The target is Internalin from a Porticoccaceae bacterium.

Target sequence: MKLFTIGLTFLFLIGCERYQVTINERQIYAPEQLFTDYQIPDPGLNSCIKQAILDRSIKRAEGLRSINCSYAGISNLDGLKRFTGLTTINLANNNLTDIKALMFFGQLSRLDLSGNESVPCTDIEALRELLPSELVAPENCL

Starting minibinder sequence: EKYTAAELRGNYRQNPEWFKRLARHKLGPAGARAAIAALERLTDDSLEFADIDEFFEYLLRRR

Computed backbone of the complex, before any changes:
């Protein structure tokens, strides 16, 4: 029978898992549970999001507020909608063509799409209406 | 990737002014008013849409 003790005092005895218990496990505290319930098929975007979650110790999707995924070879934004709390997105210098997912981020205030030369400029104009001063557009849509 | 009506309504409820600005841009003022009214009457949260344009088109057909 194992006891968890939180706070200033602890004693240890625990079990068979890789990370979460030292089982002999007695943990002084339980491991932090990072947010992992998402699917991102694009490898560049997936690596960027995974790193941002680690760097900021994100426990819930809504807690991820800002990402810098420039120069990541990203061509597909599928799965990004999971992170509804995003306010700042840097996607500069990627290979994007379909950016309609970005229209669903209702808290978005800053967006960099420079260096994405194949994005339809009609979609950029929709984003300009939503982000009048904080959109950096692809150069061919200026 | 697809969006459910529940997700799109949730986005509207979280930031109505963002959604209204997008609707006005894509549909004009009258179209946006009609789309918002249809959104508020929508009851089937499981409907799926490929993008916001499909969703707005659907909403206008039900006005």
């Amino acid at each position: 029978m194992k006891l968890f003790t939180i706070g200033l005092t602890f004693l240890f005895l625990i079990g068979c898992e890789r990370y979460q218990v030292t089982i002999n496990e007695r943990q002084i505290y339980a491991p932090e549970q990072l947010f992992t319930d998402y699917q991102i098929p694009d490898p560049g975007l997936n690596s960027c999001i995974k790193q941002a979650i680690l760097d900021r110790s994100i426990k819930r999707a809504e807690g991820l507020r800002s990402i810098n995924c420039s120069y990541a070879g990203i061509s597909n934004l599928d799965g990004l909608k999971r992170f509804t709390g995003l306010t700042t997105i840097n996607l500069a210098n990627n290979n994007l063509t379909d950016i309609k997912a970005l229209m669903f981020f209702g808290q978005l205030s800053r967006l960099d799409l420079s260096g994405n030369e194949s994005v339809p400029c009609t979609d950029i104009e929709a984003l300009r209406e939503l982000l009048p001063s904080e959109l950096v557009a692809p150069e061919n849509c200026l | 990737e697809k969006y459910t009506a529940a997700e799109l309504r949730g986005n509207y409820r979280q930031n109505p002014e963002w959604f209204k600005r997008l609707a006005r841009h894509k549909l004009g003022p009258a179209g946006a008013r009609a789309a918002i009214a249809a959104l508020e009457r929508l009851t089937d949260d499981s409907l799926e849409f490929a993008d916001i344009d499909e969703f707005f088109e659907y909403l206008l057909r039900r006005r």

All structures, and the effect of every swap, are inferred from computational predictions rather than measured.

## Candidate 1: Asn11→Thr

Asn11, in the binder's first helix, hydrogen-bonds to the backbone of target Phe104. The predicted verdict on Asn11→Thr is a gain, and the swap is carried forward. Threonine keeps the hydrogen bond and also rests against Phe104, plausibly through its methyl group. Nearby, binder Glu7 settles against target Lys81, and binder Gln14 reaches target Thr84 and Gln107, so the benefit may be spread along the helix.

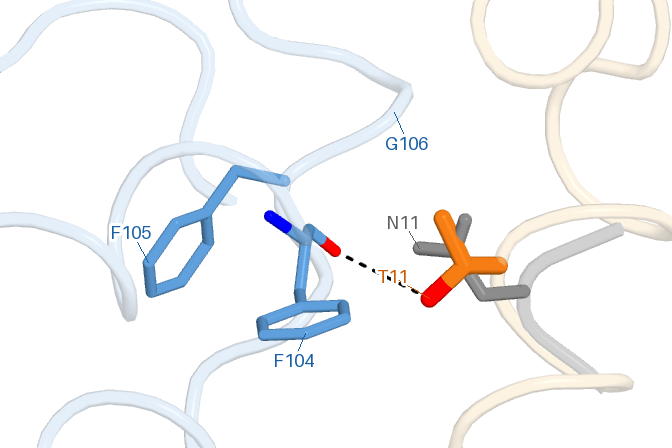
Asn11→Thr beside target Phe104, Phe105 and Gly106, with the old side chain in gray, the new one in orange and target residues in blue. In every panel, a dashed line is a polar contact in that particular model; the text goes by what most predictions agree on, which may be fewer bonds.

## Candidate 2: Glu1→Tyr

Binder Glu1 lies against target Asp78 and Lys81 and hydrogen-bonds to the Gly79 backbone, despite sharing a negative charge with Asp78. After Glu1→Tyr, the modelled interface is far less stable than that of the best design so far. The binder cannot be placed reliably, which suggests that glutamate's polar contacts outweigh any repulsion.

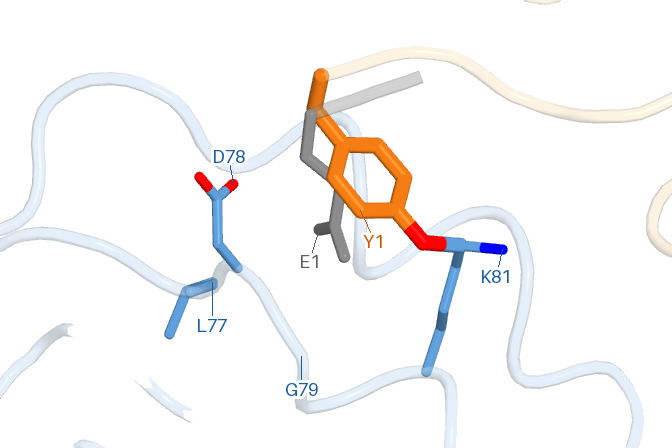
Glu1→Tyr beside target Leu77, Asp78, Gly79 and Lys81.

## Candidate 3: Tyr3→Phe + His25→Tyr

Binder Tyr3, in the opening loop, touches target Lys81, Ala101 and Phe104, while His25, in the binder's second helix, meets target Glu125, Ala126 and Glu129. In the double mutant, predicted binding is diminished. Phe3 keeps the same partners, but Tyr25 loses Glu125. Target Lys100 also loses its salt bridge to binder Asp53, along with its close approach to the like-charged binder Lys26. The larger ring at position 25 may shift the binder, though neither swap can be blamed alone.

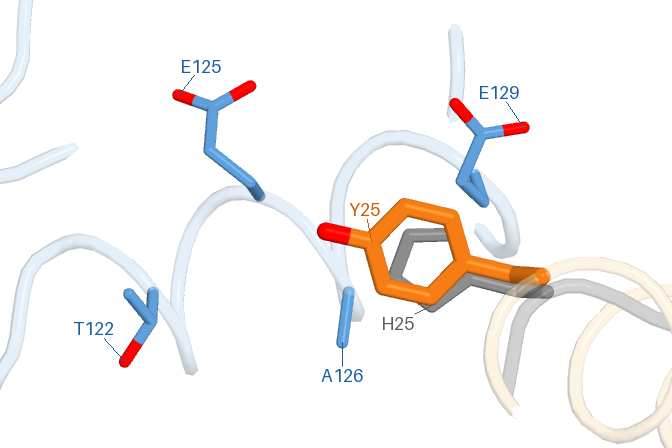
His25→Tyr beside target Thr122, Glu125, Ala126 and Glu129.

## Candidate 4: Gln14→Asn

Gln14, in the binder's first helix, hydrogen-bonds to the backbone of target Thr84 and Gly106. It also lies against target Gln107 and bonds to it through its own backbone. Gln14→Asn makes predicted binding much weaker, and no dependable arrangement of the complex emerges. Asparagine offers the same amide on a chain one carbon shorter, so the likely problem is reach.

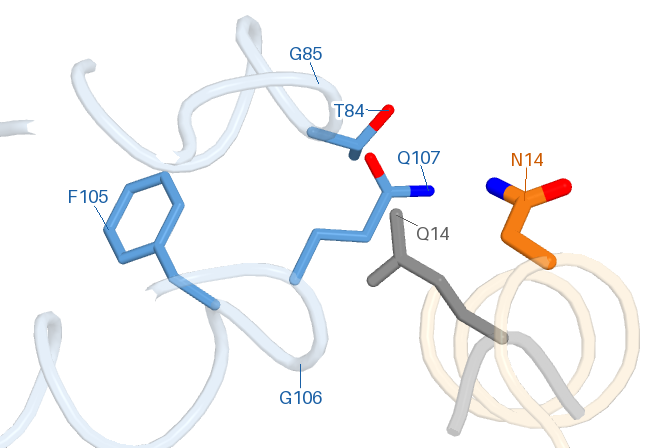
Gln14→Asn beside target Thr84, Gly106 and Gln107.

## Candidate 5: Lys20→Arg + Arg21→Lys

Both swaps fall in the binder's second helix, where Lys20 has no lasting contact with the target and Arg21 only grazes target Glu129 and Leu130. For binding the target, the pair is predicted to be superior to the best design so far, and both swaps are kept. Arg20 still has no steady partner, Lys21 grazes the same two residues, and the net charge is unchanged. The contacts do not explain the gain or show which swap supplies it.

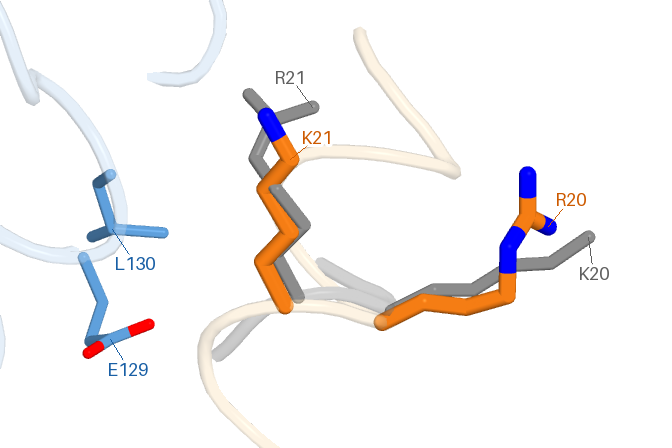
Lys20→Arg + Arg21→Lys, with target Glu129 and Leu130.

## Candidate 6: Thr11→Ile

In the best design so far, binder Thr11 rests against target Phe104. Computed affinity after Thr11→Ile stands below that of this design. Isoleucine still touches Phe104, but target Lys100 loses both its salt bridge to binder Asp53 and its proximity to binder Lys26. The bulkier side chain may nudge the binder enough to disturb contacts some distance away.

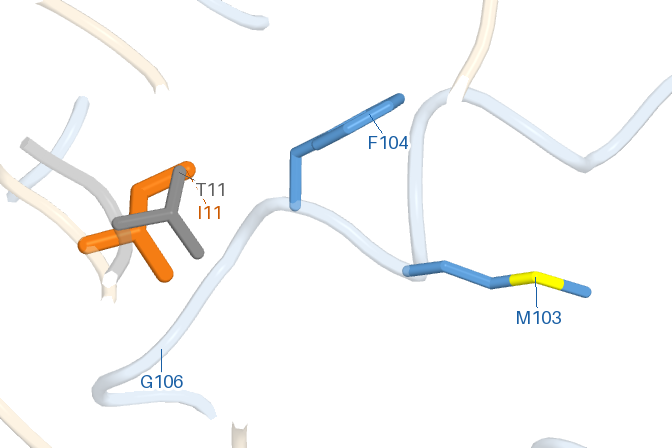
Thr11→Ile beside target Met103, Phe104 and Gly106.

## Candidate 7: Glu7→Ser

Glu7, in the binder's first helix, lies along target Lys81 and forms a salt bridge with it. The computed verdict on Glu7→Ser is a large loss, with no trustworthy placement of the binder. Serine is short and uncharged, so it probably leaves the lysine without an important partner.

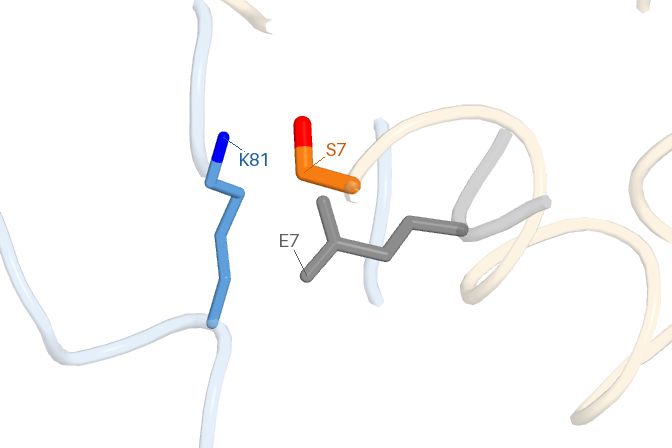
Glu7→Ser beside target Lys81.

## Candidate 8: Leu22→Tyr

Leu22, in the binder's second helix, makes nonpolar contact with target Met103 and Leu130. The interface after Leu22→Tyr is expected to be much less stable. The complex is too uncertain to show new contacts, but a long, rigid ring with a polar tip plausibly fits badly where leucine meets two hydrophobic side chains.

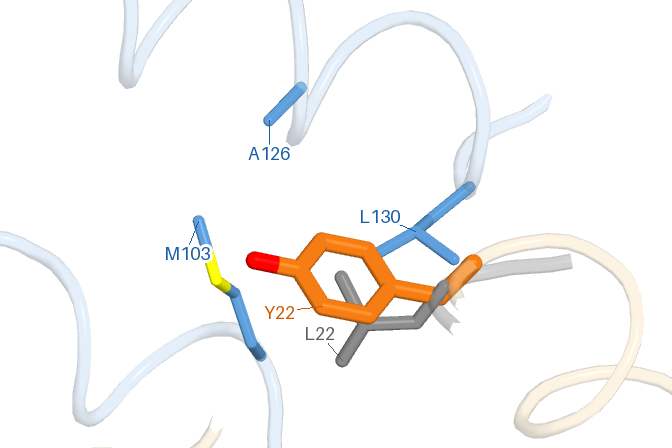
Leu22→Tyr beside target Met103, Ala126 and Leu130.

## Candidate 9: Trp18→Met

Trp18, in the binder's second helix, hydrogen-bonds to the backbone of target Met103 and nestles among Met103, Phe105, Gly106, Leu108, Leu130 and Leu131. In the Trp18→Met mutant, predicted binding is sharply diminished, and the binder finds no convincing position. Methionine is hydrophobic, but it lacks both the broad face of the indole ring and its hydrogen-bond donor, and either absence could matter.

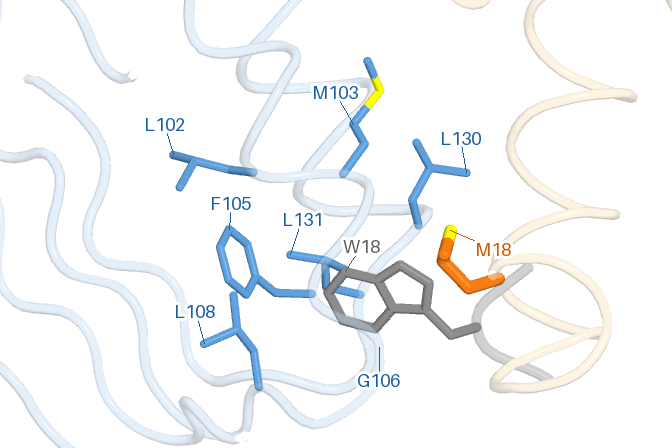
Trp18→Met among target Met103, Phe105, Gly106, Leu108, Leu130 and Leu131.

## Candidate 10: Asn15→His + Asp53→Val

Binder Asn15, in the loop after the first helix, touches target Gly106 and hydrogen-bonds to its backbone. Asp53, in the binder's fourth helix, forms a salt bridge with target Lys100. Together, the swaps make modelled binding far weaker, leaving no reliable structure. Valine cannot form the salt bridge, and histidine may not match asparagine's bonding geometry, but their effects cannot be separated.

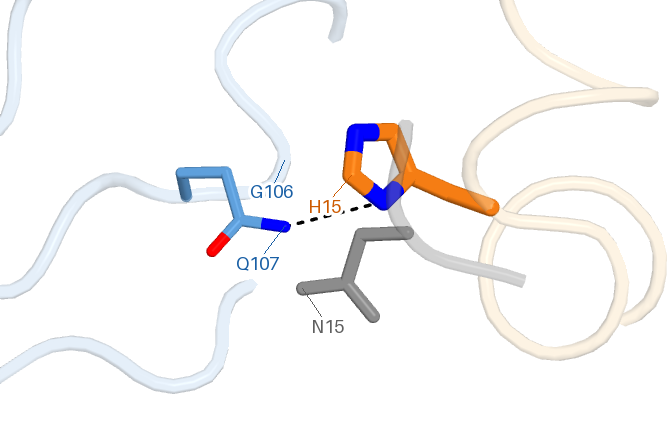
Asn15→His beside target Gly106 and Gln107.

## Candidate 11: Trp18→Tyr

Binder Trp18 spans the target's hydrophobic patch from Met103 to Leu131. As a binder, the Trp18→Tyr variant is predicted to be far inferior to the best design so far. Tyrosine keeps the hydrogen bond to Met103 but no longer reaches target Phe105 or Leu108. Binder Lys21 and His25 gain contacts around target Glu129 and Leu130, while binder Thr11 and Gln14 lose some around target Phe104, Gly106 and Gln107. The hydrogen bond apparently cannot make up for a smaller ring.

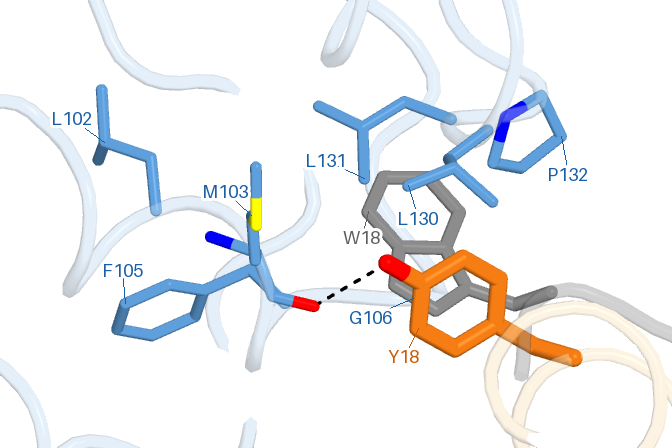
Trp18→Tyr among target Met103, Phe105, Gly106, Leu130 and Leu131.

## Candidate 12: Trp18→Leu

This swap puts a branched aliphatic side chain in place of binder Trp18, whose target partners include Met103, Phe105 and Leu108. Predicted affinity after Trp18→Leu falls far below that of the best design so far. No credible binding mode appears, probably because leucine is too small to cover the patch and its side chain cannot hydrogen-bond.

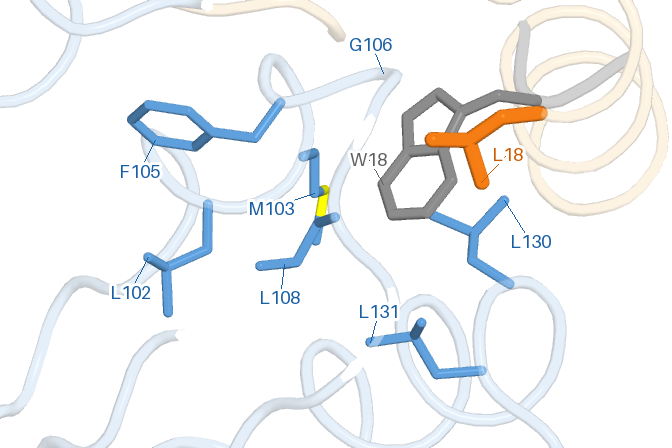
Trp18→Leu laid onto the earlier design's pose, among target Met103, Phe105, Leu108, Leu130 and Leu131.

## Candidate 13: Leu8→Ala

Leu8, in the binder's first helix, sits against target Phe104. For Leu8→Ala, the predicted verdict is a gain, and the swap is carried forward. Alanine hardly reaches Phe104, but binder Phe49 now meets that residue, binder Thr11 regains its hydrogen bond to the Phe104 backbone, and binder Tyr3 touches target Ala101. Removing bulk seems to let the neighbouring side chains close in.

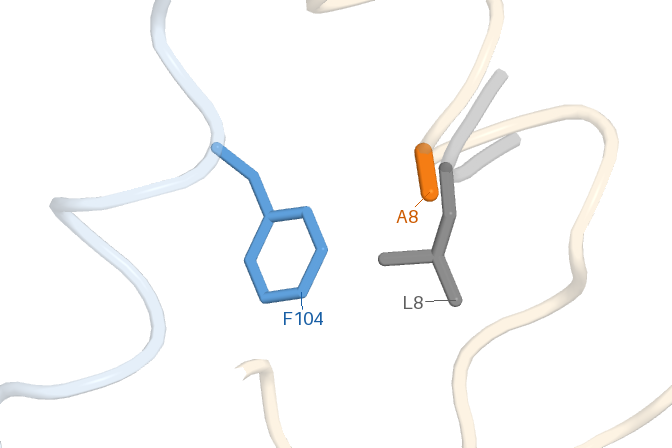
Leu8→Ala beside target Phe104.

## Candidate 14: Trp18→Phe

With Ala8 in the binder, Trp18 still covers the hydrophobic patch and bonds to the backbone of target Met103. The computed interface after Trp18→Phe is far less stable. Phenylalanine touches target Phe105, Gly106 and Leu130 but loses the hydrogen bond and the packing against Met103, Leu108 and Leu131. A salt bridge gained between binder Glu1 and target Lys81 does not compensate. Aromatic character alone appears insufficient here.

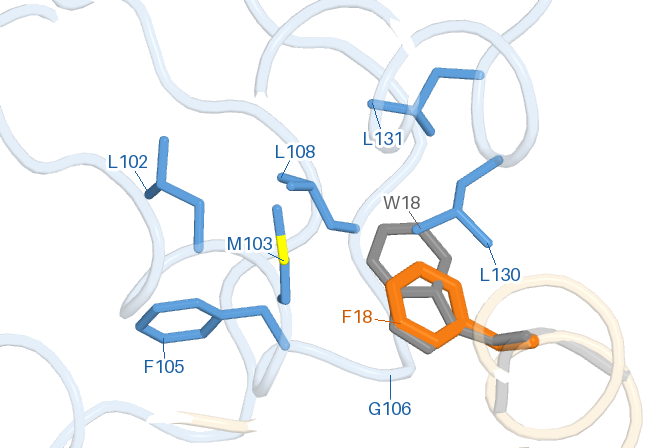
Trp18→Phe among target Met103, Phe105, Gly106, Leu108, Leu130 and Leu131.

## Candidate 15: Glu7→Val + Phe49→Ala

Binder Glu7 pairs with target Lys81, and Phe49, in a binder loop, leans on target Phe104. In this double mutant, expected binding is greatly diminished, and the binder's position becomes uncertain. The swaps remove a charge and an aromatic contact at once. Glu7→Ser suggests that losing the glutamate could be enough, so the importance of Phe49 remains open.

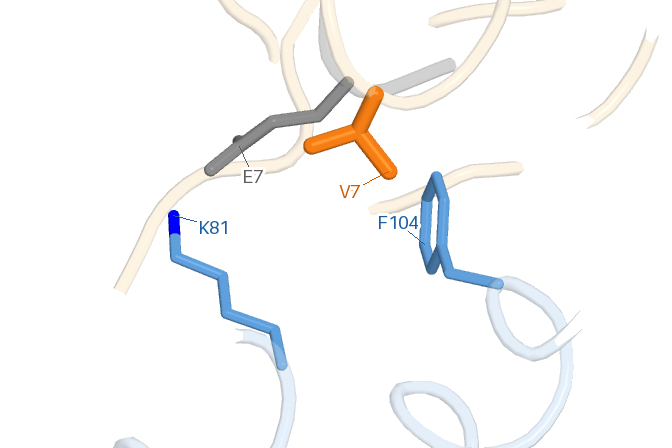
Glu7→Val laid onto the earlier design's pose, with target Lys81 and Phe104.

## Candidate 16: Thr11→Ala

Binder Thr11 now both touches target Phe104 and hydrogen-bonds to its backbone. Thr11→Ala leaves predicted binding about the same, and threonine stays. Alanine only brushes Phe104, while binder Phe19 comes into contact with it. Binder Tyr3 loses target Ala101, binder Gln14 loses its bond to target Gly106, and binder Lys26 is no longer close to target Lys100. New packing and reduced repulsion may offset the losses, making threonine's hydrogen bond dispensable in this setting.

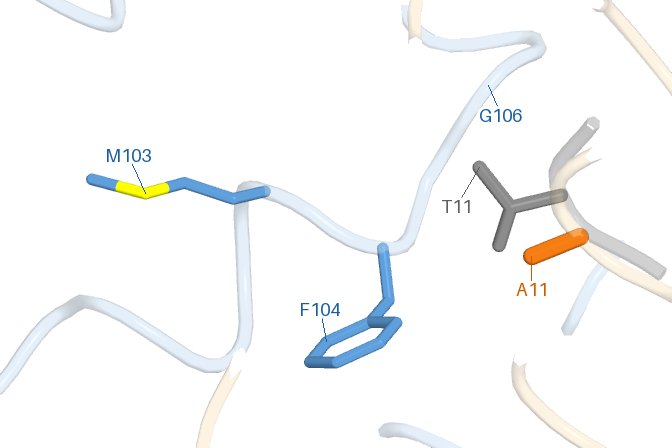
Thr11→Ala beside target Met103, Phe104 and Gly106.

## Candidate 17: Lys21→His

Lys21, in the binder's second helix, makes only glancing contact with target Glu129 and Leu130. In predicted binding, Lys21→His leaves the binder far inferior to the best design so far, with no well-defined complex. Such light contacts do not explain so large a drop. Lysine and arginine are both flexible, positive and favorable in helices, and histidine may fall short in any of these respects.

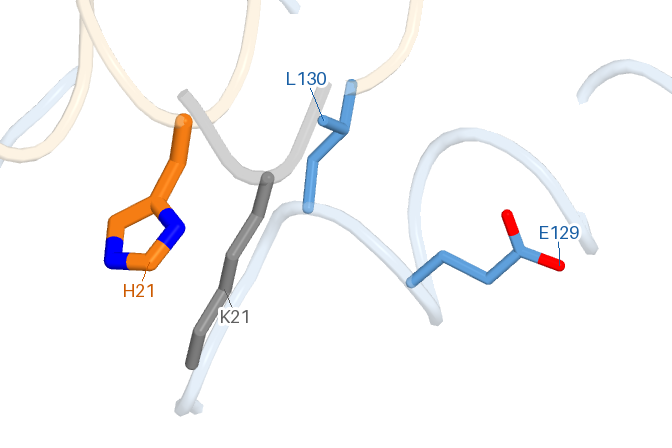
Lys21→His beside target Glu129 and Leu130.

## Candidate 18: Glu1→Trp + Trp18→Tyr

Binder Glu1 contacts target Asp78, Gly79 and Lys81, while binder Trp18 occupies the patch around target Met103. Expected affinity after both swaps stands far below that of the best design so far, and the binder cannot be positioned with confidence. Trp18→Tyr is damaging by itself in an earlier design, so the cost of Glu1→Trp is unknown, although Glu1→Tyr hints that large rings suit that position poorly.

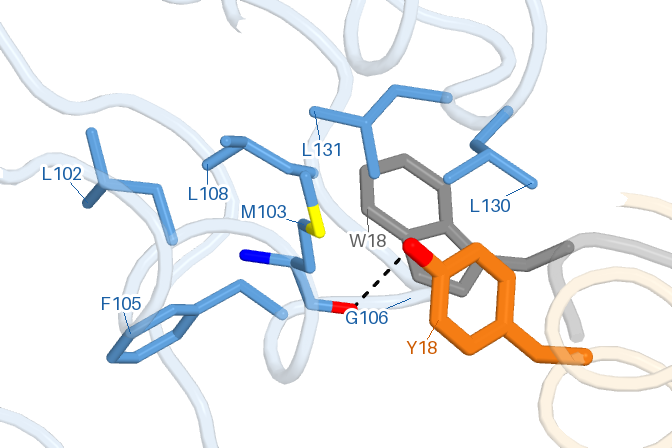
Trp18→Tyr among target Met103, Phe105, Gly106, Leu108, Leu130 and Leu131.

## What the target wants

The overall best design is candidate 13, which carries Leu8→Ala + Asn11→Thr + Lys20→Arg + Arg21→Lys. It is predicted to bind far better than the starting design, and its interface is modelled with confidence.

Final sequence: EKYTAAEARGTYRQNPEWFRKLARHKLGPAGARAAIAALERLTDDSLEFADIDEFFEYLLRRR

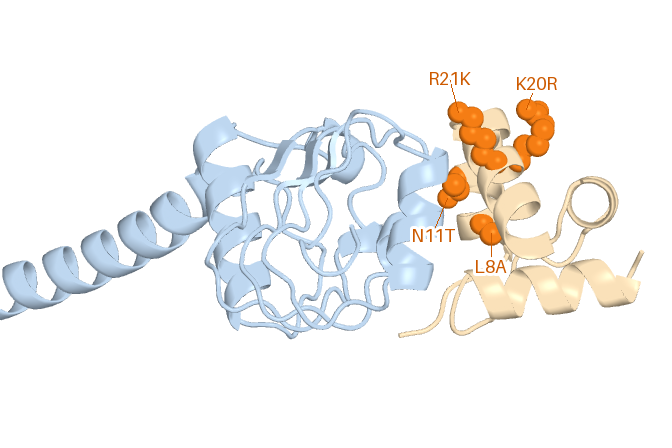
The whole final complex, with the target in pale blue, the binder in pale orange and the side chains that differ from the start as orange spheres.

The predictions most clearly favor tryptophan at binder position 18, where it combines a hydrogen bond to the target's Met103 backbone with broad hydrophobic coverage. Methionine, leucine, phenylalanine and tyrosine all fare far worse. Beside it, position 22 prefers leucine to tyrosine against target Met103 and Leu130.

Around target Lys81, the predictions favor keeping binder Glu1 and Glu7, avoiding a large ring at the first and loss of charge at the second. Binder position 14 appears to need glutamine's reach to the target backbone. Binder Tyr3, Asn15, His25, Phe49 and Asp53 also contact the target and are reasonable to keep, though each is tested only in a paired swap.

Near target Phe104, modest size is favored: alanine over leucine at binder position 8, and threonine or alanine at position 11, where isoleucine does worse than threonine. At the rim, the predictions favor binder Arg20 and Lys21 as a pair and disfavor histidine at 21, so even a position with little target contact should not be assumed free to change.